The binder covers a mixed surface on a sporulation and cell division repeat protein from Leptospira interrogans: the face of a helix, the small β-sheet beside it, and loops toward the N-terminus. Hydrophobic side chains are interspersed here with lysines and arginines. All structures and effects described are computed, and none is measured by experiment.

Target sequence: MNSKESISGVNGDSKILYPPQAGETNYLVVVGTSDSLQAVGLGKRILMARNEFKGRIFRSSKGELYLGYFYSEEEAKEALEKIQPLNDPLFHSAKVRALKL

Starting binder, a 93-residue minibinder: MKVKLKEKLIPLFPSDDDDLTTIINLYEYKGKNYLAWFYVEKNKDEYEDIDDGYVKSAFLPSTKNPIIPLVDKKYTLKQMEKKIEKLIIKINQ

The predicted pose of the binder on its target:
Amino acid sequence: MNSKESISGVNGDSKILYPPQAGETNYLVVVGTSDSLQAVGLGKRILMARNEFKGRIFRSSKGELYLGYFYSEEEAKEALEKIQPLNDPLFHSAKVRALKL
Amino acid sequence: MKVKLKEKLIPLFPSDDDDLTTIINLYEYKGKNYLAWFYVEKNKDEYEDIDDGYVKSAFLPSTKNPIIPLVDKKYTLKQMEKKIEKLIIKINQ
């Protein structure tokens, strides 16, 4: 009844390790990719460089690339610092976005 | 105006022990945010649109009553999104 307890308590059916927390401020790291193909490509580079982000890599239907969900601004900034030096201008310009739920 | 979809998050490289994935939508209505979860069949290609996948279940965690698709019907993600939007409107009446 460890980390799995929090997952089943939020979504019932889902296997998301880091689900958004209703009623809280959640944080995303946003990479400004322009389409799904670019998002998948850069997302794969994040996964290969930083395997600890497995299960935290998302895209929007508009093709933006996200890391999350983070539950504090500090966590999100730490993640941002890990991807910013990766070799692509879009990683260098990535930013944290707060989501108030 | 009506319910606004602010964000739709589609997992990349999800866990590989399931043929389903979870889509997360953030909606806004009357100054409040609503988070919706859709447990959906994965597309074969990660860069394809998942909107055509069939939904197994949907949840609105900010409510006490999750929505579950009818067992004798198959709804696409687009269809379930419309149902969630209608529920958000209804709970604000």

In the starting model, the binder's first strand pairs with the target strand spanning I57 to R59, and the loop that follows lies against the target helix around V40. Mutations always refer to the binder. Each variant is built on and compared with the current lead, initially the starting design.

## Variant 1: I10E+F13E+T22E+F59E

The I10E+F13E+T22E+F59E mutant shows greatly diminished predicted binding, with no reliable docked structure. In the lead, I10 pairs with the backbone of target R59, F13 rests on target V40, G43, K44, L47 and I57, and F59 touches target N11; T22 has no stable contact. Placing charges in hydrophobic sites is probably costly, but the mutations cannot be judged separately.

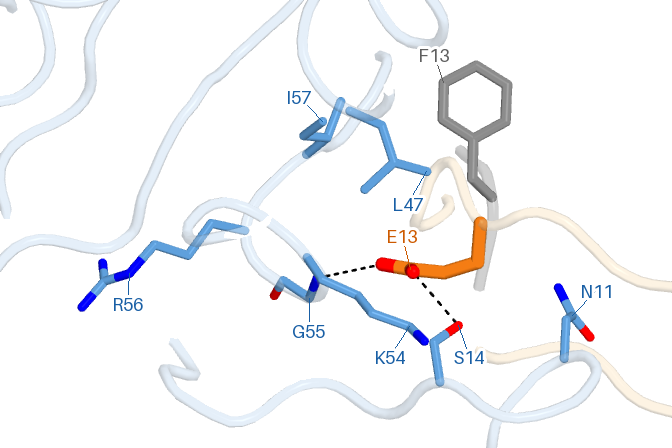
F13E near target L47, K54 and I57, with the old side chain gray, the new one orange and target residues blue. Each close-up shows one of several predicted models, with close polar atoms joined by dashes; only those that persist from model to model count as bonds in the text.

## Variant 2: D17G

Against the current lead, the D17G variant roughly ties on predicted affinity. The pose moves, but neither residue at this loop position engages the target consistently, so the aspartate appears dispensable. The lead is unchanged.

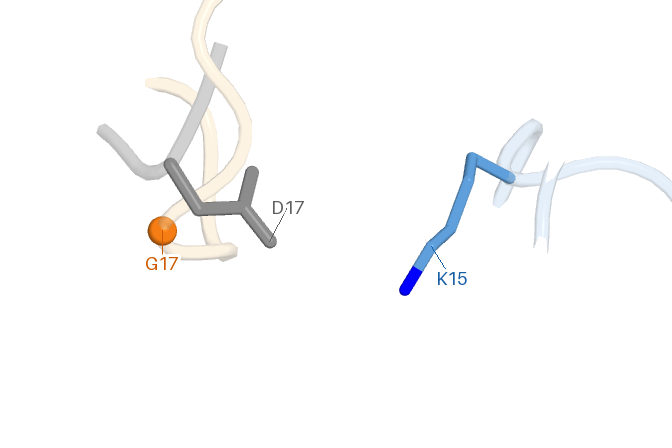
D17G with target K15.

## Variant 3: F13Y+E46Q+D49E+F59K

Predicted binding by F13Y+E46Q+D49E+F59K trails that of the current lead. In a shifted pose, Y13 hydrogen bonds to the backbone of target V40 but leaves target I57, and Q46 lacks the backbone hydrogen bond that E46 makes to target R59. E49 grazes target R59 and S61, while K59 reaches target I7. The lost contacts may outweigh the new ones, though no single mutation can be blamed.

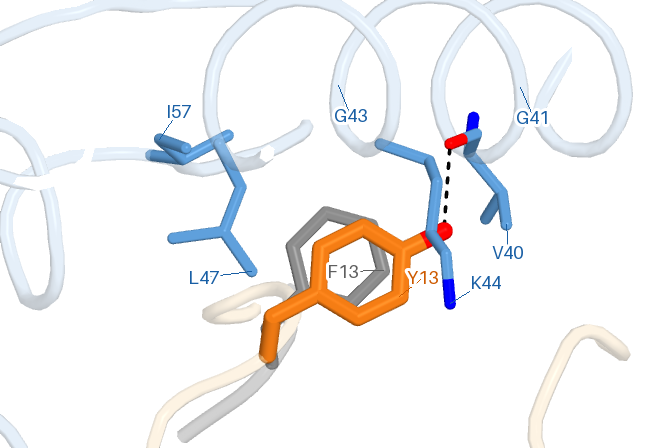
F13Y among target V40, G43, K44, L47 and I57.

## Variant 4: F59M

F59M leaves predicted binding essentially preserved. The ring's contact with target N11 gives way to a marginal methionine contact with target V10, and binder K8 picks up target S61. This fourth-strand position apparently does not require an aromatic ring. The mutation is not kept.

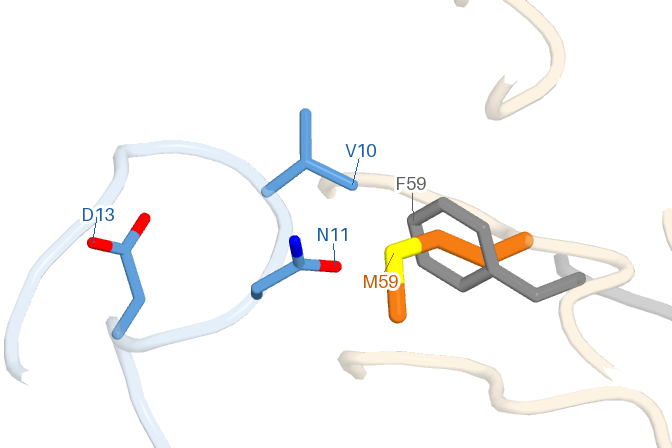
F59M beside target V10, N11 and D13.

## Variant 5: L12F

Against the current lead, L12F loses on predicted affinity, and its placement on the target becomes uncertain. L12 sits between helix and sheet, against target V40, I57, F58 and R59, and pairs with the I57 backbone. A rigid aromatic ring may be too bulky to fit there while that pairing holds.

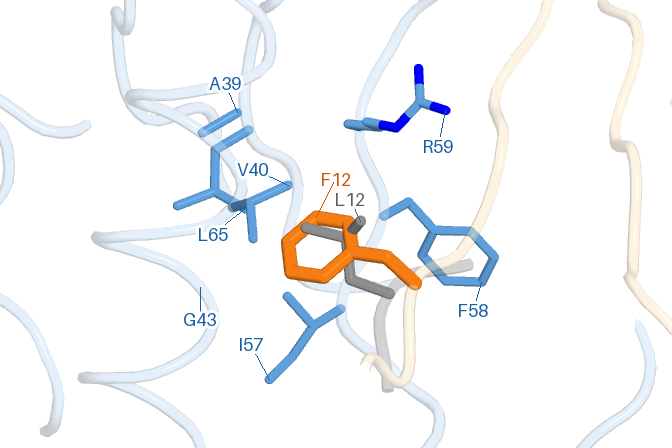
L12F with target V40, I57, F58 and R59.

## Variant 6: D52E

Modelled binding by D52E resembles that of the current lead, which stays in place. Neither acidic side chain holds a target contact from this loop. Additional packing appears elsewhere, including binder Y47 on target V40, without a clear benefit.

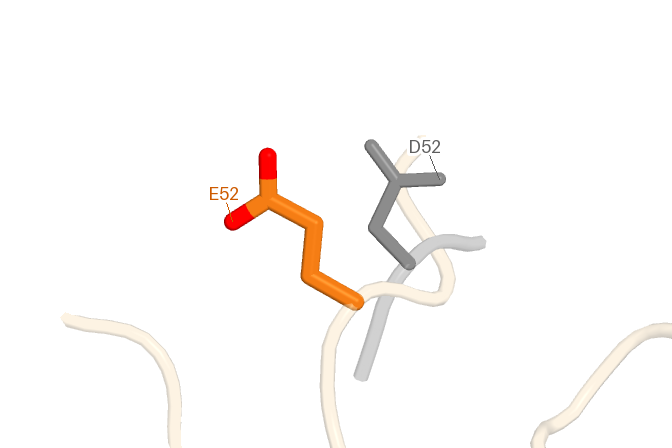
D52E, with no target residue close enough to draw.

## Variant 7: F13V

The F13V mutant has diminished predicted binding and no dependable pose. Valine is hydrophobic, but probably too short to span the helix face from target V40 to L47 as phenylalanine does. This single mutation shows that hydrophobic character alone is insufficient at position 13.

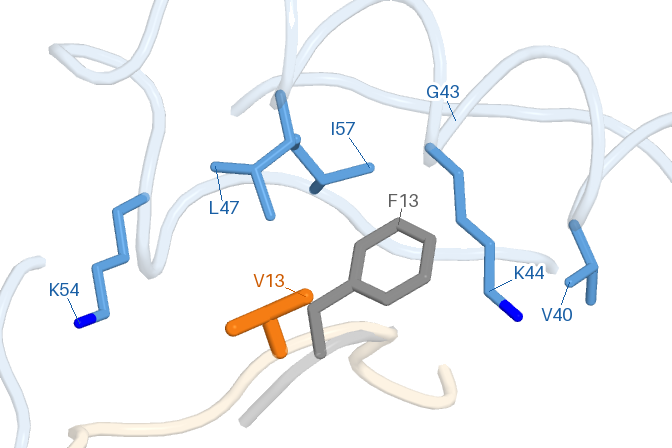
F13V facing target V40, G43, K44, L47 and I57.

## Variant 8: F59Y

Against the current lead, F59Y wins on predicted affinity and is carried forward. The tyrosine gives up the contact with target N11 and only brushes target I7, while the pose adjusts and binder E7 packs against target Y66. The hydroxyl may suit a partly exposed site, but the contacts do not clearly explain the gain.

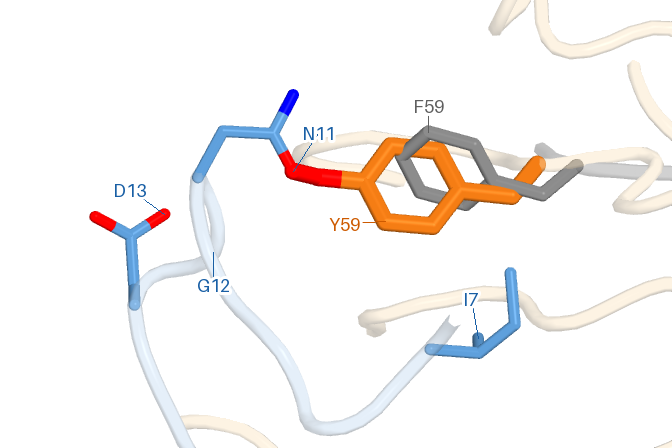
F59Y near target I7, N11, G12 and D13.

## Variant 9: E46D

Predicted binding by E46D is similar to that of the current lead. Despite a change in pose, aspartate retains both the packing against target V40 and the backbone hydrogen bond to target R59. The shorter acid seems adequate, but E46 stays.

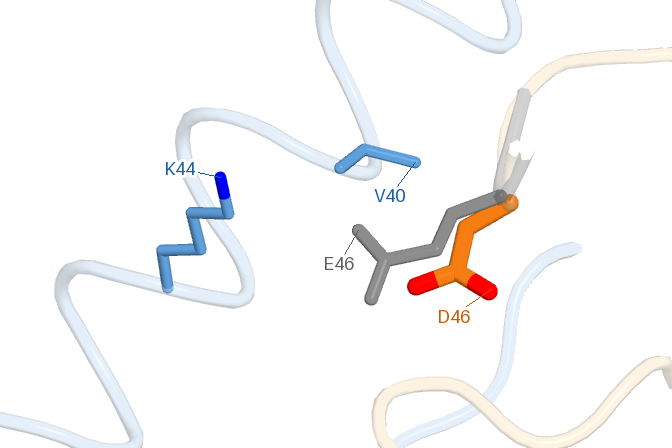
E46D beside target V40 and K44.

## Variant 10: K8S+F13L+L35M+Y59F

With K8S+F13L+L35M+Y59F, predicted binding is sharply diminished and the complex cannot be modelled with confidence. In the lead, K8 pairs with the backbone of target S61, F13 covers the helix, and L35 contacts target P20, A22 and L101; Y59F also reverses the previous gain. Losing the ring at position 13 is a plausible contributor, given F13V, but is not isolated here.

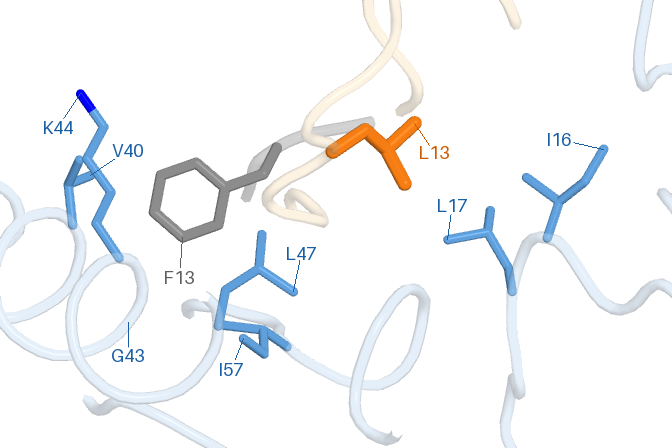
F13L with target V40, G43, K44, L47 and I57.

## Variant 11: E46G

Against the current lead, E46G loses on predicted affinity. Glycine keeps neither the V40 contact nor the hydrogen bond to target R59, and neighboring binder Y47 leaves target S36. Since that bond comes from the binder's backbone, the acidic side chain may help indirectly by positioning the loop, which glycine would make more flexible.

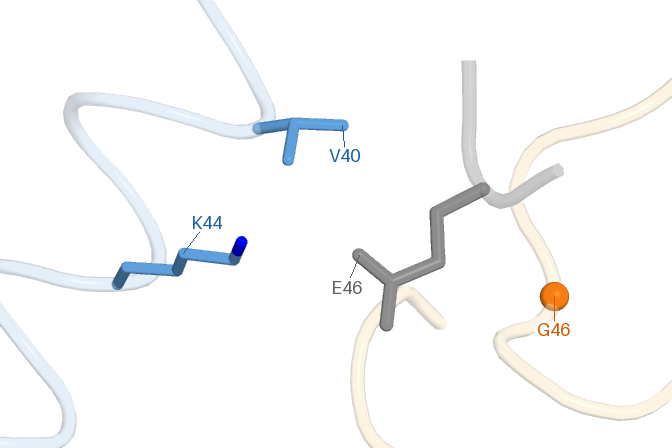
E46G near target V40 and K44.

## Variant 12: P11Q

Predicted binding by P11Q surpasses that of the current lead, which it replaces. Glutamine keeps proline's packing on target F58 and adds a hydrogen bond to the backbone of target G55. Binder I24 also reaches F58, and binder E7 no longer lies close to the like-charged target E64. The gain plausibly comes from a residue that both packs and hydrogen bonds, and that fits a strand more readily than proline.

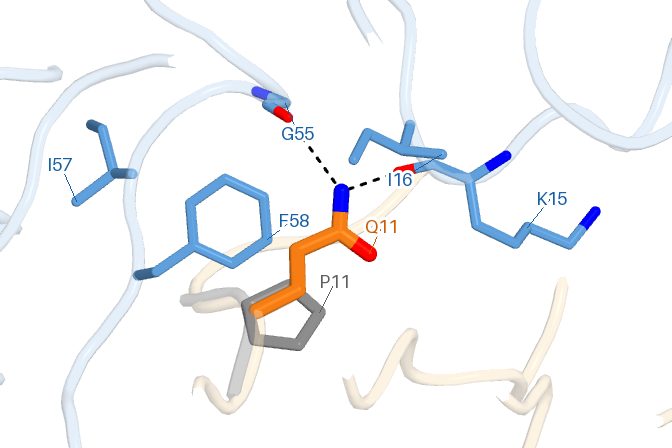
P11Q with target G55, I57 and F58.

## Variant 13: F13N+L20E+E46H+S62R

The F13N+L20E+E46H+S62R mutant is predicted to bind far more weakly. N13 retains only a glancing contact with target L47, and H46 loses the bond to target R59, as does binder E48 in the altered pose. E20, like L20, has no stable partner, and R62 just reaches target L101. Uncovering the helix and releasing R59 probably both matter, although their shares are unknown.

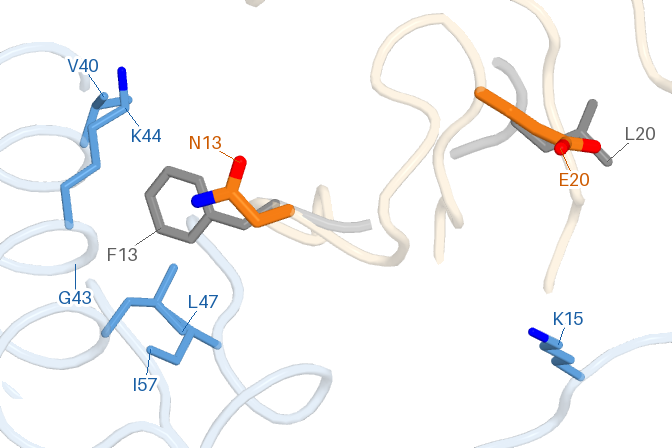
F13N and L20E with target K15, V40, K44, L47 and I57.

## Variant 14: P69E

Against the current lead, P69E ties on predicted affinity and is not adopted. Neither proline nor glutamate engages the target from this loop. A contact between binder W37 and target I16 appears without changing the outcome.

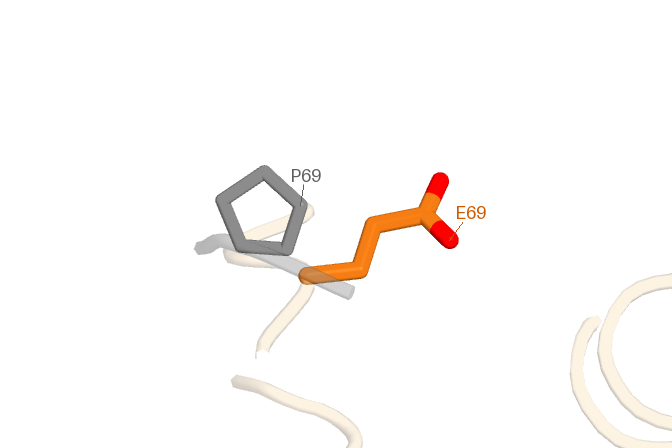
P69E, with no target residue within drawing range.

## Variant 15: L12M

Computed binding by L12M resembles that of the current lead, so leucine is retained. Methionine preserves the packing on target V40, I57, F58 and R59 and the pairing with I57. As the pose shifts, binder F13 gains a backbone bond with target G55 but leaves V40. A flexible, leucine-sized chain seems to fit where phenylalanine does not.

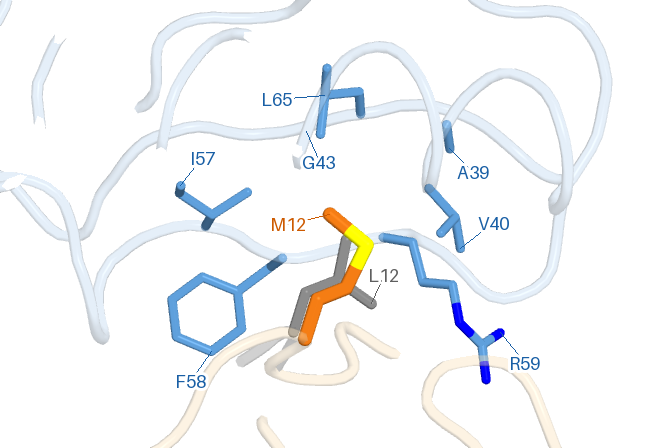
L12M among target V40, I57, F58 and R59.

## Variant 16: D16L

D16L greatly diminishes predicted binding and leaves no well-defined pose. In the current lead, D16 forms a salt bridge with target K54, which leucine cannot replace. Losing that pair probably contributes, and the aspartate may also shape the loop that carries binder L12 and F13.

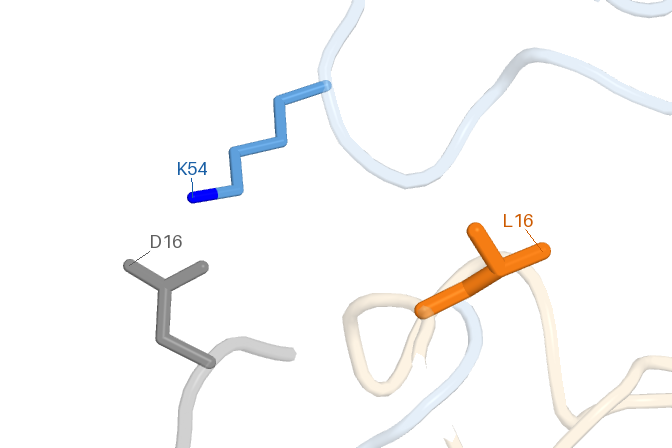
D16L near target K54, with the variant laid onto the earlier design's pose.

## Variant 17: S57E

Against the current lead, S57E is about even on predicted affinity and is set aside. Serine has no stable contact, and glutamate only skims target K15, without forming a salt bridge. Proximity to an opposite charge appears insufficient here.

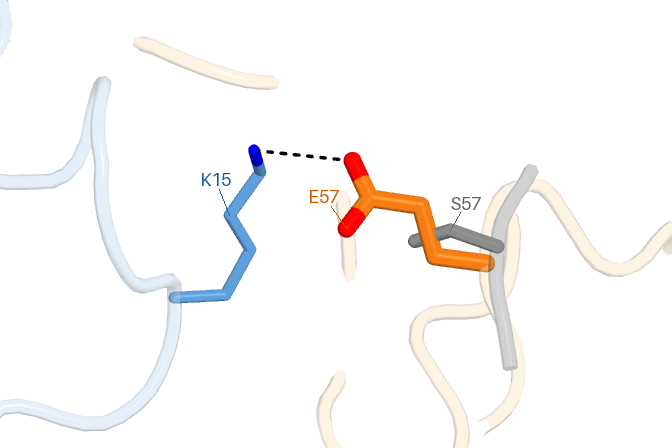
S57E beside target K15.

## Variant 18: T22P+N43K+P61Q+P69E

Predicted binding by T22P+N43K+P61Q+P69E exceeds that of the current lead, and all four mutations are carried forward. P22 packs on target I16 as threonine does, Q61 drops a faint contact with target A22, and positions 43 and 69 remain unengaged. Elsewhere, binder Y39 gains target S14 and binder E46 gains target V40, while binder K8 releases target S61. P69E alone is neutral in variant 14, but the source of the gain is unresolved and may be an indirect change in seating.

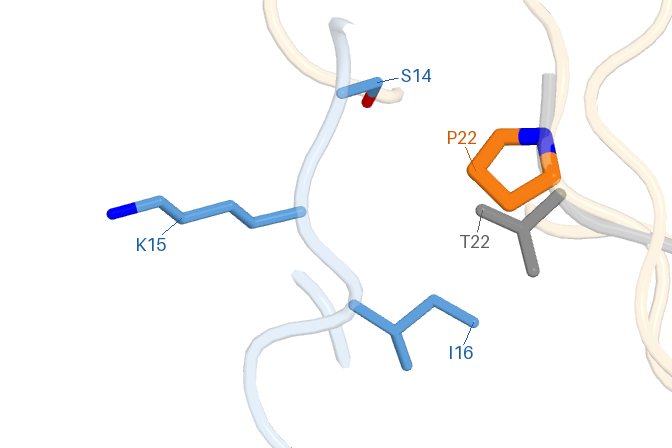
T22P with target S14, K15 and I16.

## Variant 19: K56Y

The K56Y mutant shows largely preserved predicted binding and does not replace the lead. It loses the lysine's salt bridge with target D13, and binder N33 loses its bond to the backbone of target K100, while binder Q11 gains packing on target G55. Unlike D16, this charged residue appears replaceable.

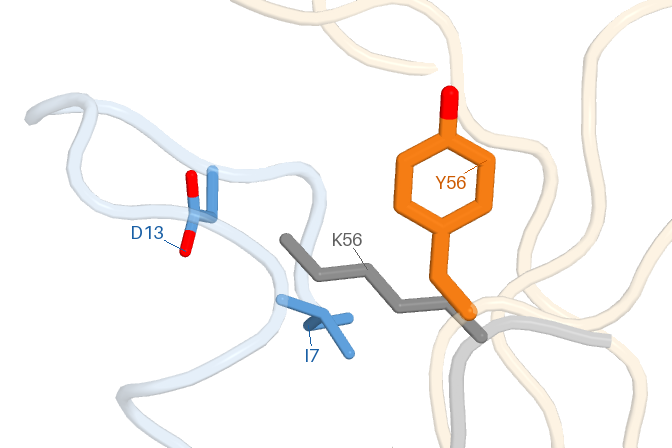
K56Y near target I7 and D13.

## Final design

The best design is variant 18, which carries P11Q+T22P+N43K+F59Y+P61Q+P69E relative to the start. Its predicted binding is far better than that of the starting design, and its interface is modelled with confidence.

Final sequence: MKVKLKEKLIQLFPSDDDDLTPIINLYEYKGKNYLAWFYVEKKKDEYEDIDDGYVKSAYLQSTKNPIIELVDKKYTLKQMEKKIEKLIIKINQ

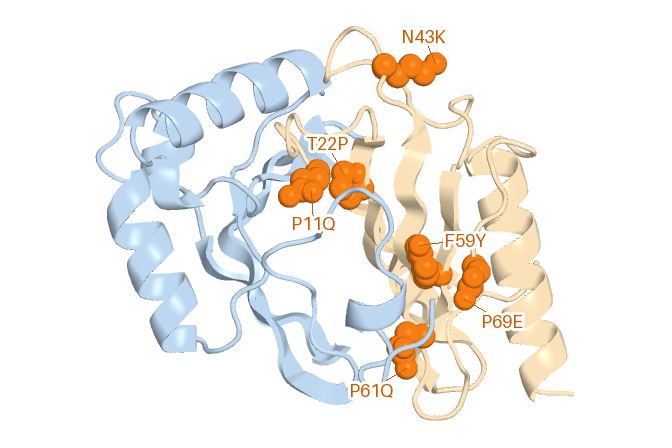
The final complex, with the target pale blue, the binder pale orange and side chains that differ from the start as orange spheres.

## What the predictions favor

The predictions favor a binder strand paired with the target's backbone at I57 and R59, through binder positions 10 and 12. Position 12 suits leucine or methionine, and position 13 suits phenylalanine spread across the helix face at target V40, G43, K44 and L47. Glutamine at binder position 11 both packs on target F58 and bonds to target G55.

Around this core, the models favor aspartate at binder position 16, although its salt bridge with target K54 is not among the final design's contacts. They also favor an acidic residue at position 46, in the loop that bonds to target R59, and tyrosine at 59, for reasons that remain unclear. In the final model, binder L9, I24, L26, L35 and W37 cover a hydrophobic surface that includes target I16, P20, F58, Y69, L99 and L101, and binder E7 pairs with target R97, but none of these positions is tested alone.

The changes to avoid are an aromatic ring at binder position 12, a small side chain at 13, leucine at 16 and glycine at 46. Polar replacements at 13 also fare poorly, though only combinations test them. Single mutations at binder positions 17, 52, 56, 57 and 69 change predicted binding little, so these offer the most apparent freedom.